# Changing a nanobody's interface with Hcp

The target was Hcp, a type VI secretion system secreted protein from Alphaproteobacteria.

Target sequence: MTIFMHYDGIEGEHSLNGEAGYIKLESLGWGMSRASGAVRAGLRARTEPAVTEVTCTKVSDTSTIGLLTEGFTGKFDRMVTISFVRQGTGMLLPYLVYTLGEAGIASFQHSSAGDGVPMESFAINFTTIDIKYTAYGDDLTGVSANILYNVATGD

Starting nanobody, numbered sequentially: QVQLQESGGGSVQAGGSLKLSCAASGRTGRIENVGWFRQAPGQDREFVATILWGGLAFYADSVKGRFTISRDNAKNTGYLQMNSLKPEDTAVYYCAAVIQDPEDPAIYTFYWGQGTQVTVSS

Modelled complex:
Amino acid sequence: MTIFMHYDGIEGEHSLNGEAGYIKLESLGWGMSRASGAVRAGLRARTEPAVTEVTCTKVSDTSTIGLLTEGFTGKFDRMVTISFVRQGTGMLLPYLVYTLGEAGIASFQHSSAGDGVPMESFAINFTTIDIKYTAYGDDLTGVSANILYNVATGD
Amino acid sequence: QVQLQESGGGSVQAGGSLKLSCAASGRTGRIENVGWFRQAPGQDREFVATILWGGLAFYADSVKGRFTISRDNAKNTGYLQMNSLKPEDTAVYYCAAVIQDPEDPAIYTFYWGQGTQVTVSS
């Protein structure tokens, strides 16, 4: 299982013939929560959902300066796609895809230990999040489903 | 209705090069990935290379550094550039693809091509 990010305007080290380069990620974290209300007669009070920024870690690479530049400029108008990819019968299968709209870098941290490779963590803020899961069968046929949420409108 | 057709196979001496093409015909949605596989006589079909729509590519260890997979999304065509060919690369090469249904974007279907022969003489 490998996680790759395409960040609009920023190339990573996983470039191929004529296509924008991908950025390899080590981890992704994201969550949603909703406060629970009191339960009476089988009814629960409705609350608004809260979503987190998408947090990522990566090894430092050629994308580091581009991501830092985005963080310092404060633009939140990018499209960012993060794909979880596995191999089935050799084919690359993107089975879980996050698409972040009106996105930008909200924070960036660099960490290095003496003998270790430099590691980075960063957070992506966004207006929209689309999460798509594709279930592939043994014959590599697939069926997907997604959810799209807009933080600004609550939909 | 969708068909994958390979071309560019043939005979070449060791050290030579060939470029294979795989064209998808018929009505398609997005071609999510393209792959190349090969089958030598008496052996199972083996993975060679694969490339996603956005250009991310993976290779079998036996071909890394010698083969390059690419694609032209506007032409619905995948390519395999094969350099420094060895007699061990002799096989029927098959294109494969996972293709989104043009009318239901939640559905993906896997297709095989017909195969093209590559023969590398010593």

All structures and binding outcomes here were computed by a structure prediction model, not measured.

## CDR3 at target K132, and the flanks of CDR1 and CDR2

The first step changed Y to S at position 108, in CDR3. The tyrosine hydrogen-bonded to target K132, lay against T134 and G142, and paired its backbone with that of G142. The variant came out far behind the starting design in the prediction. It could not be placed reliably on Hcp, probably because serine was too short to replace the ring or reach the lysine.

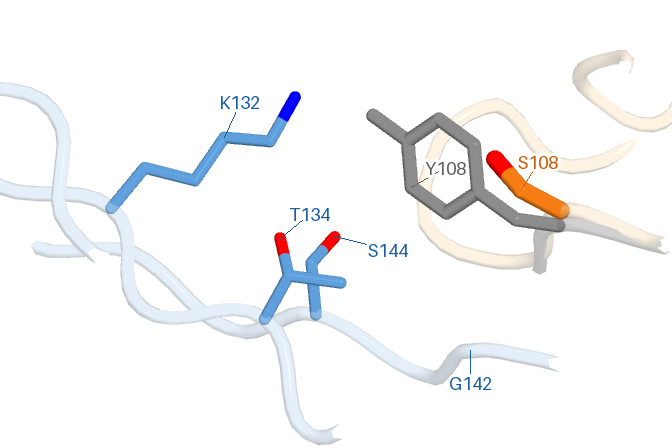
Y to S at position 108, overlaid on the earlier pose, with the old side chain gray, the new one orange and target K132, T134, G142 and S144 blue. Dashes in these pictures mark polar contacts in a single prediction; some don't hold up in repeat predictions, and the text doesn't count them.

The next step combined G to W at position 35, in CDR1, with A to Y at position 57, in CDR2. The old residues only grazed target M91 and L16, respectively. In the prediction, the pair came out behind the start. W35 met target M91 and L93, while Y57 met E19 and A20 and hydrogen-bonded to the A20 backbone. The nanobody shifted, however, and its N33 lost both its contact with target M91 and a hydrogen bond to the L92 backbone, which may have outweighed the gains.

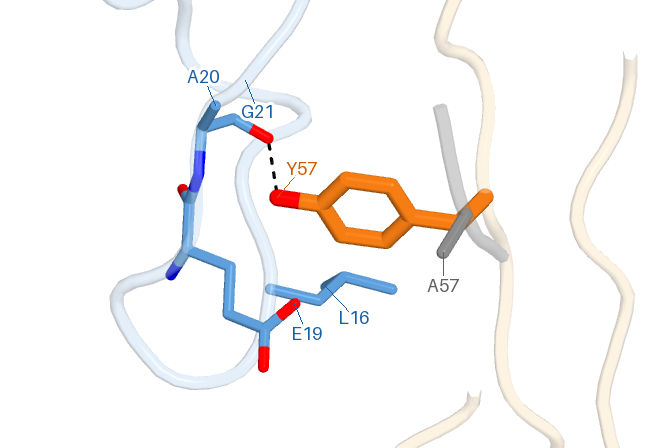
A to Y at position 57 near target L16, E19 and A20, with the old binder overlaid on the new pose.

Changing Y to F at position 108 removed only the hydroxyl from the residue that touched target K132, T134 and G142. This fell far behind the start in the prediction, with no dependable binding arrangement. A ring alone was apparently insufficient, which suggested that the hydroxyl's bond to K132 mattered.

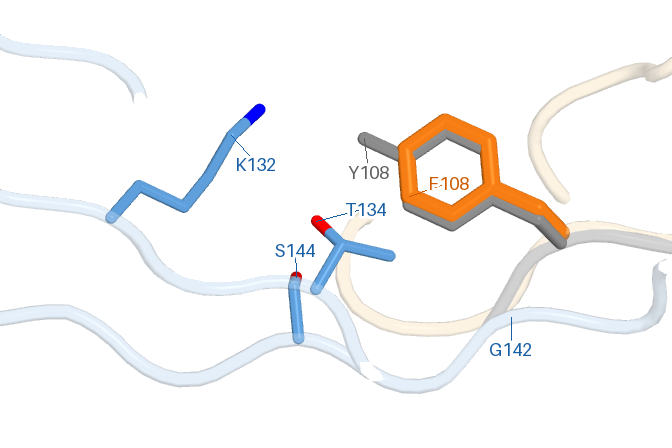
Y to F at position 108 beside target K132, T134, G142 and S144.

## Around target M91 and L92

In CDR1, N to T at position 33 replaced a residue that rested on target M91 and hydrogen-bonded to the L92 backbone. The variant came out ahead in the prediction and became the current lead. T33 kept those interactions and added packing on L92, while binder T50 gained a hydrogen bond to the L92 backbone and binder Y108 settled against target K132. Threonine likely suited this strand by offering a hydroxyl for its backbone and a methyl group for its nonpolar side chains.

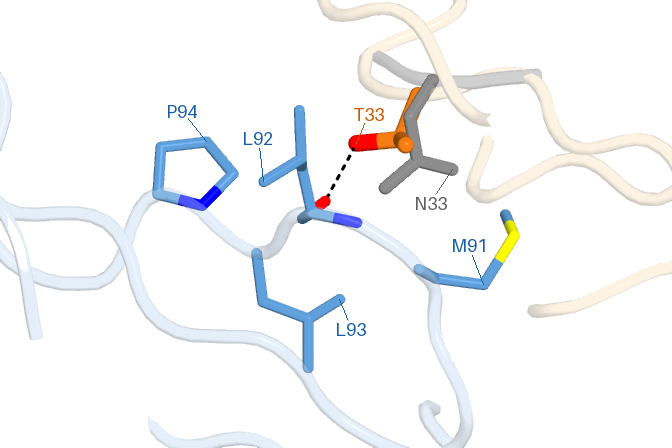
N to T at position 33 along target M91, L92, L93 and P94.

Next came A to V at position 96, a CDR3 residue touching target M91. The prediction put it behind the current lead. Valine still touched M91, but binder F110 lost that contact, instead gaining target L93 and a backbone hydrogen bond with L140. The added branches may have crowded the space around the methionine.

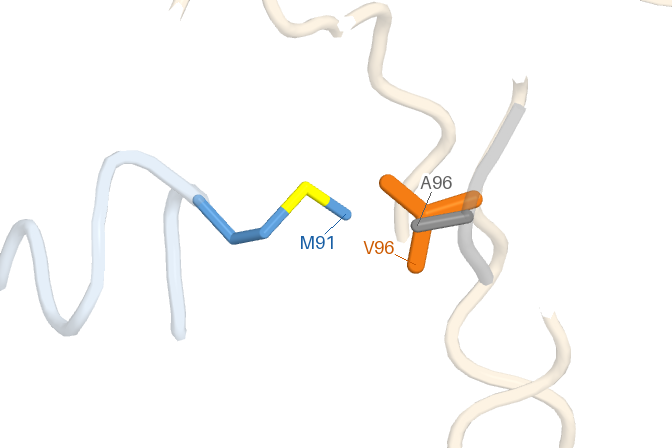
A to V at position 96 next to target M91.

Another step paired T to E at position 50, in CDR2, with F to Y at position 110, in CDR3. T50 touched target M91 and L92 and bonded to the L92 backbone, while F110 lay against M91 and L140. Together the changes came out far behind in the prediction, yielding no trustworthy model of the complex. Burying a charge among nonpolar residues was a plausible cause, though the new tyrosine could have contributed.

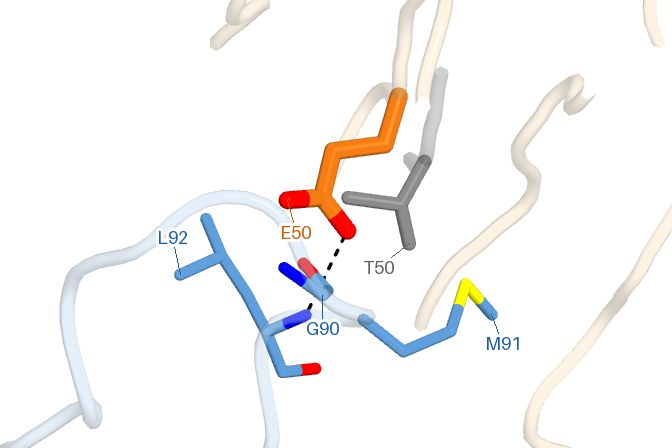
T to E at position 50 beside target G90, M91 and L92.

T to Q at position 50 was then tried with A to S at position 97, in CDR3. The threonine held target M91 and L92, whereas the alanine only brushed M91. This variant landed far behind the current lead in the prediction. Q50 preserved the threonine's contacts, and S97 made no lasting ones. Binder T33, however, lost its hold on M91 and L92, and binder R30 came near the similarly charged target K132. The longer glutamine may have displaced T33, although its effect was not tested alone.

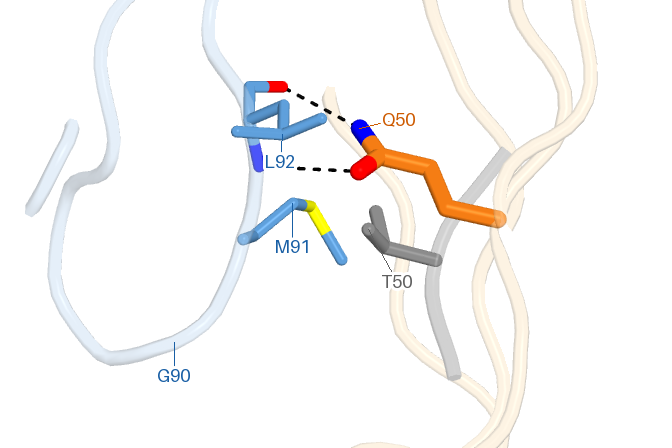
T to Q at position 50 beside target G90, M91 and L92.

The following step joined F to A at position 58, in CDR2, with V to I at position 98, in CDR3. F58 contacted target F4, Q87 and L92, while V98 just reached M91, L93, Y136 and L140. The pair came out ahead in the prediction, and both changes joined T33 in the current lead. I98 packed against target M91 and L140, A58 retained only L92, and binder L56 gained target V85. Isoleucine's extra carbon may have filled a gap, or the smaller alanine may have let CDR2 settle, but neither could be credited separately.

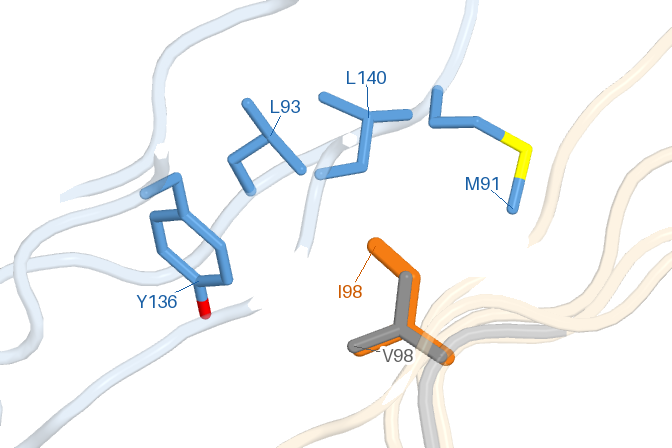
V to I at position 98 among target M91, L93, Y136 and L140.

## The patch at target V85 and the strand at S144

L to D at position 52, in CDR2, came together with F to I at position 110. L52 sat on target V85, L92 and P94, and F110 on M91 and L140. The result trailed far behind the current lead in the prediction. D52 kept only L92, and I110 only L140. Binder G54 also lost its backbone hydrogen bond to target Y22, and binder A58 left L92. Both changes thinned the nonpolar packing, and aspartate's charge was probably costly on such an oily patch.

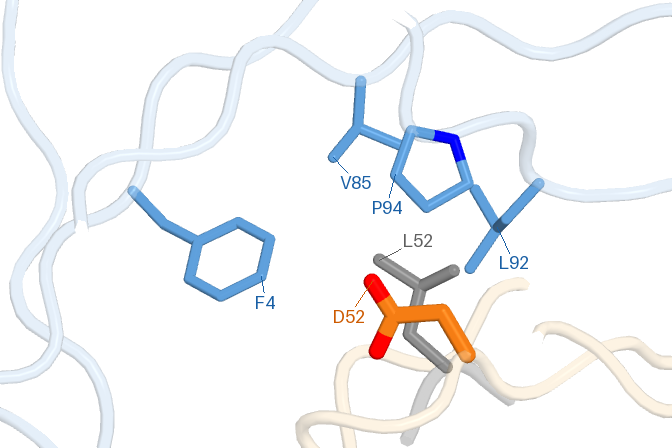
L to D at position 52 facing target F4, V85, L92 and P94.

L to F at position 52 put a ring in place of the leucine touching target V85, L92 and P94. It came out behind in the prediction. Phenylalanine kept those partners and added S83, but again binder G54 lost its bond to target Y22 and binder A58 lost L92. The ring seemed chemically suitable but large enough to disturb the rest of CDR2.

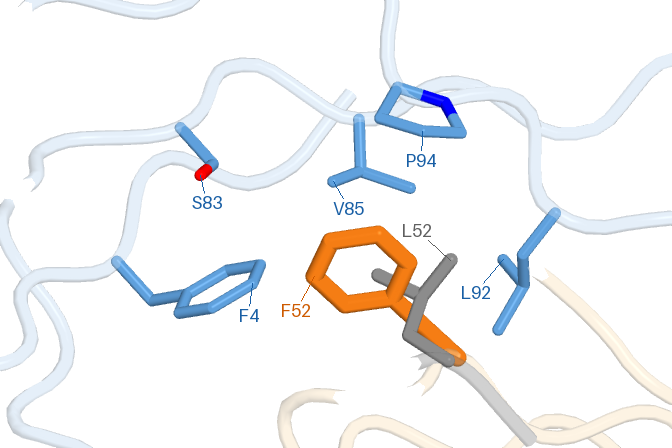
L to F at position 52 facing target S83, V85, L92 and P94.

In CDR3, A to S at position 106 altered a residue whose backbone hydrogen-bonded to target S144. The variant came out about level in the prediction and was not kept. The bonding persisted, presumably because it did not depend on the side chain.

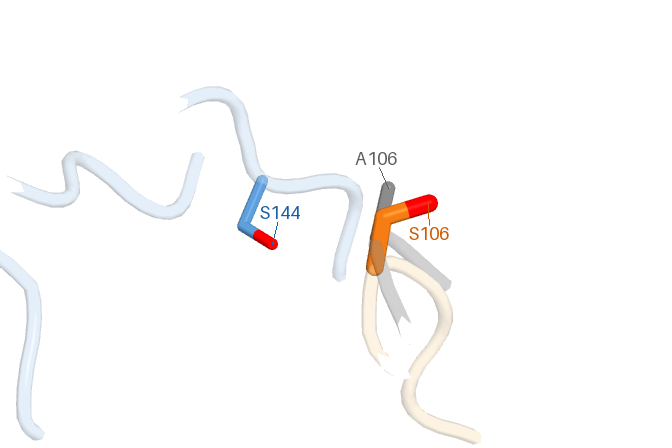
A to S at position 106 next to target S144.

## The CDR loops along target M91 to P94 and G142 to S144

T to F at position 50 was combined with A to W at position 58. T50 packed on target M91 and L92 and bonded to the L92 backbone, and A58 also touched L92. The prediction left this pair far behind the current lead, without a credible placement on Hcp. Two large rings probably overfilled the space, and phenylalanine had no hydroxyl to offer the strand.

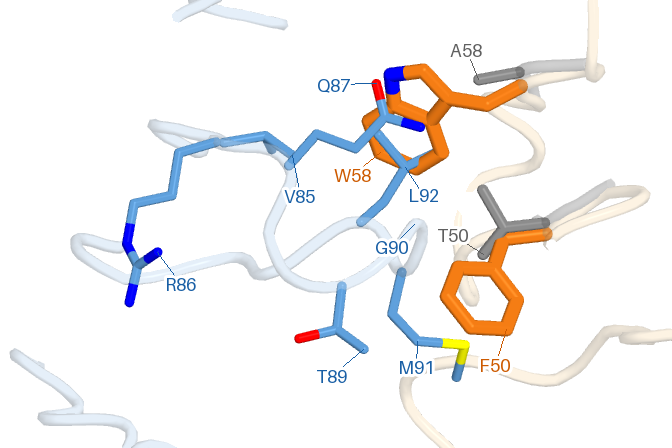
T to F at position 50 and A to W at position 58, overlaid on the earlier pose near target Q87, G90, M91 and L92.

The next step made T to I at position 33 and L to I at position 56, in CDR2. T33 touched target M91 and L92 and bonded to the L92 backbone, while L56 contacted F4, Y22, V85 and L92. The variant came out behind in the prediction. I33 touched M91, L93 and P94 but lost the bond, and I56 kept only F4 and Y22. Binder T50 and G54 lost their hydrogen bonds to the target too. Either the missing hydroxyl or the altered branching at position 56 could have loosened the fit.

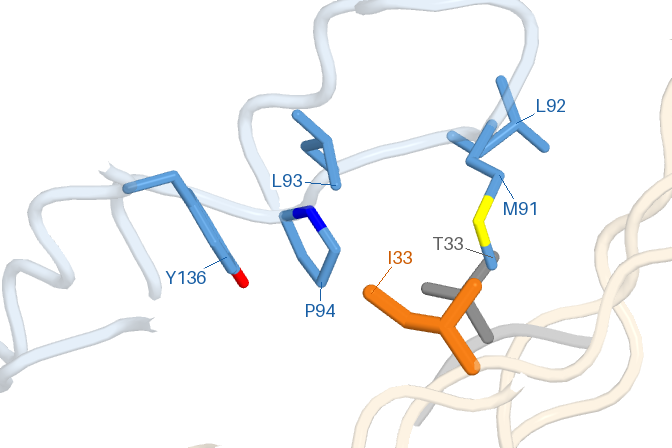
T to I at position 33 near target M91, L92, L93 and P94.

T to V at position 50 was paired with Y to N at position 108. The threonine held target M91 and L92, and the tyrosine held K132, T134 and G142. In the prediction the combination finished far behind, and no reliable complex emerged. Valine lacked threonine's hydroxyl and asparagine lacked tyrosine's ring and reach, so both sites may have suffered.

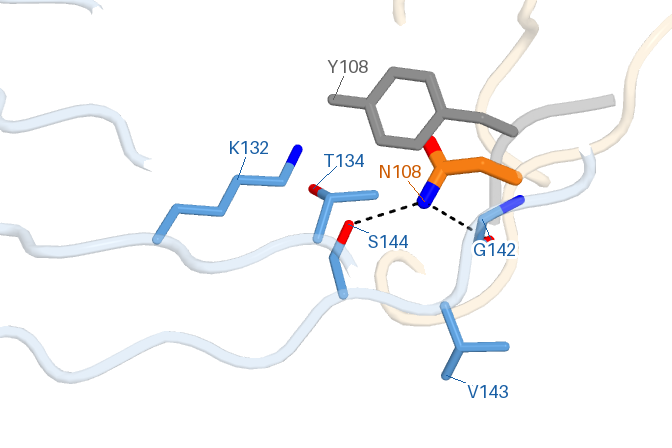
Y to N at position 108 beside target K132, T134 and G142.

G to M at position 35 added a side chain where glycine had scarcely met target M91. This single change came out far behind in the prediction, with the nanobody's placement uncertain. Together with the earlier tryptophan variant, it suggested that M91 needed the room glycine left, although size alone did not explain why this variant fared worse.

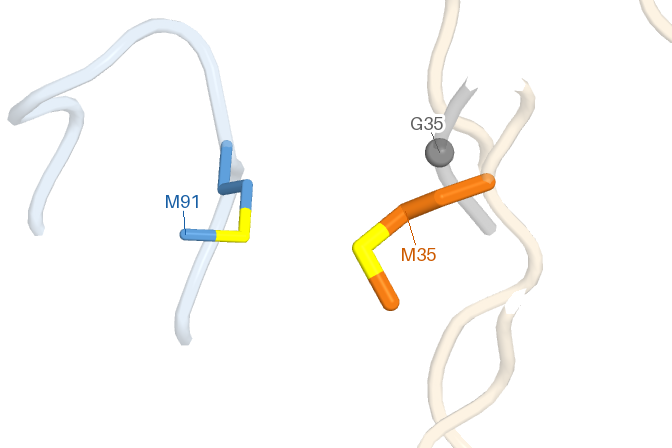
G to M at position 35 next to target M91.

One residue earlier in CDR1, V to Y at position 34 replaced a valine in marginal contact with target M91. The prediction placed it roughly even with the current lead, which stayed unchanged. Tyrosine also only skimmed M91, suggesting that this side chain pointed away from the interface.

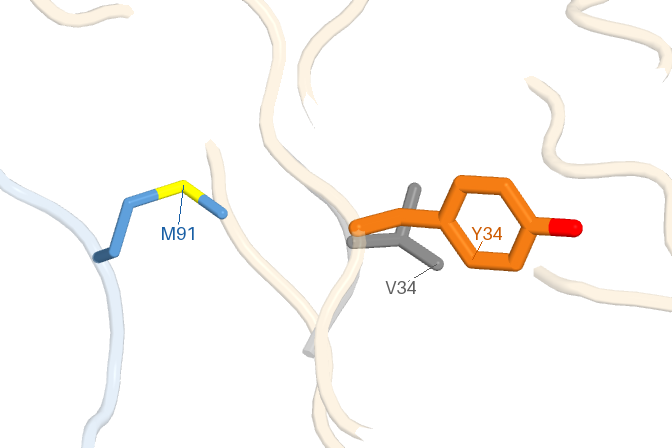
V to Y at position 34 near target M91.

V to G at position 34 was then combined with I to F at position 107, in CDR3. V34 grazed target M91, and I107 rested on V143. The pair came out neither ahead nor behind in the prediction and was not carried forward. Both new residues kept the old contacts. Elsewhere, binder Y108 gained packing on target K132, while binder L56 and A96 lost V85 and M91, respectively, shifts that may have offset one another.

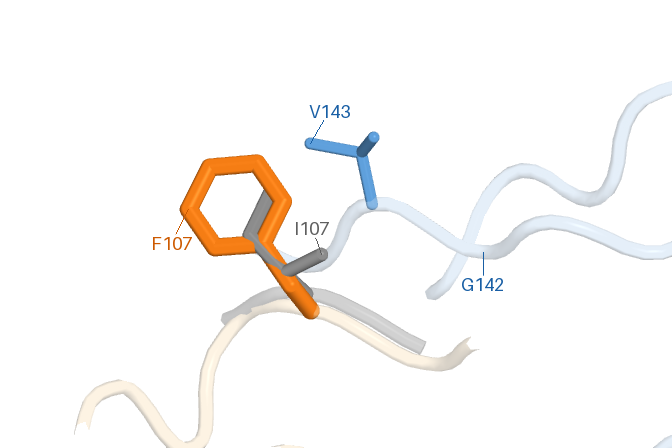
I to F at position 107 beside target G142 and V143.

## The interface as a whole

The best design carried N to T at position 33, F to A at position 58 and V to I at position 98. It came out far ahead of the start in the prediction, with a confidently modelled interface.

Final sequence: QVQLQESGGGSVQAGGSLKLSCAASGRTGRIETVGWFRQAPGQDREFVATILWGGLAAYADSVKGRFTISRDNAKNTGYLQMNSLKPEDTAVYYCAAIIQDPEDPAIYTFYWGQGTQVTVSS

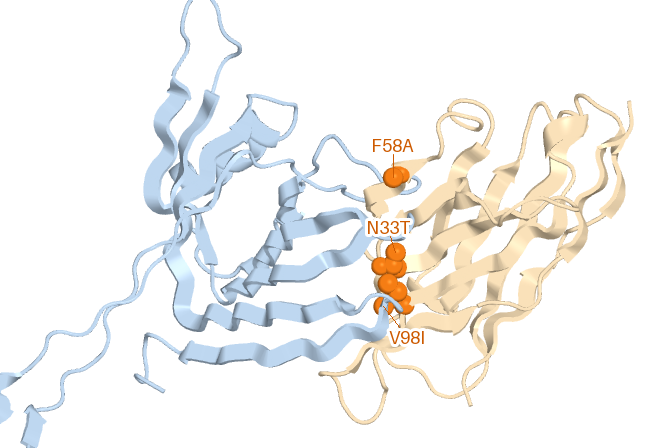
The final complex, with Hcp pale blue, the nanobody pale orange and the changed side chains as orange spheres.

The predictions favored a close, uncrowded fit around target M91 and L92. Threonines at binder positions 33 and 50 supplied both packing and hydrogen bonds to the target backbone, while G35 and A96 did best left small. Nonpolar I98 and F110 bridged target M91 and L140, with I98 favored in combination with a small A58. Leucines at positions 52 and 56 covered the patch around target V85 and L92. Position 108 called for tyrosine, apparently for a hydroxyl held within reach of target K132.

Binder positions 34, 106 and 107 tolerated the changes tried without predicted gain. The predictions disfavored added bulk at positions 35, 52 and 96, every replacement of Y108, and the combinations that replaced T50 or put an acidic side chain against the target's nonpolar surface.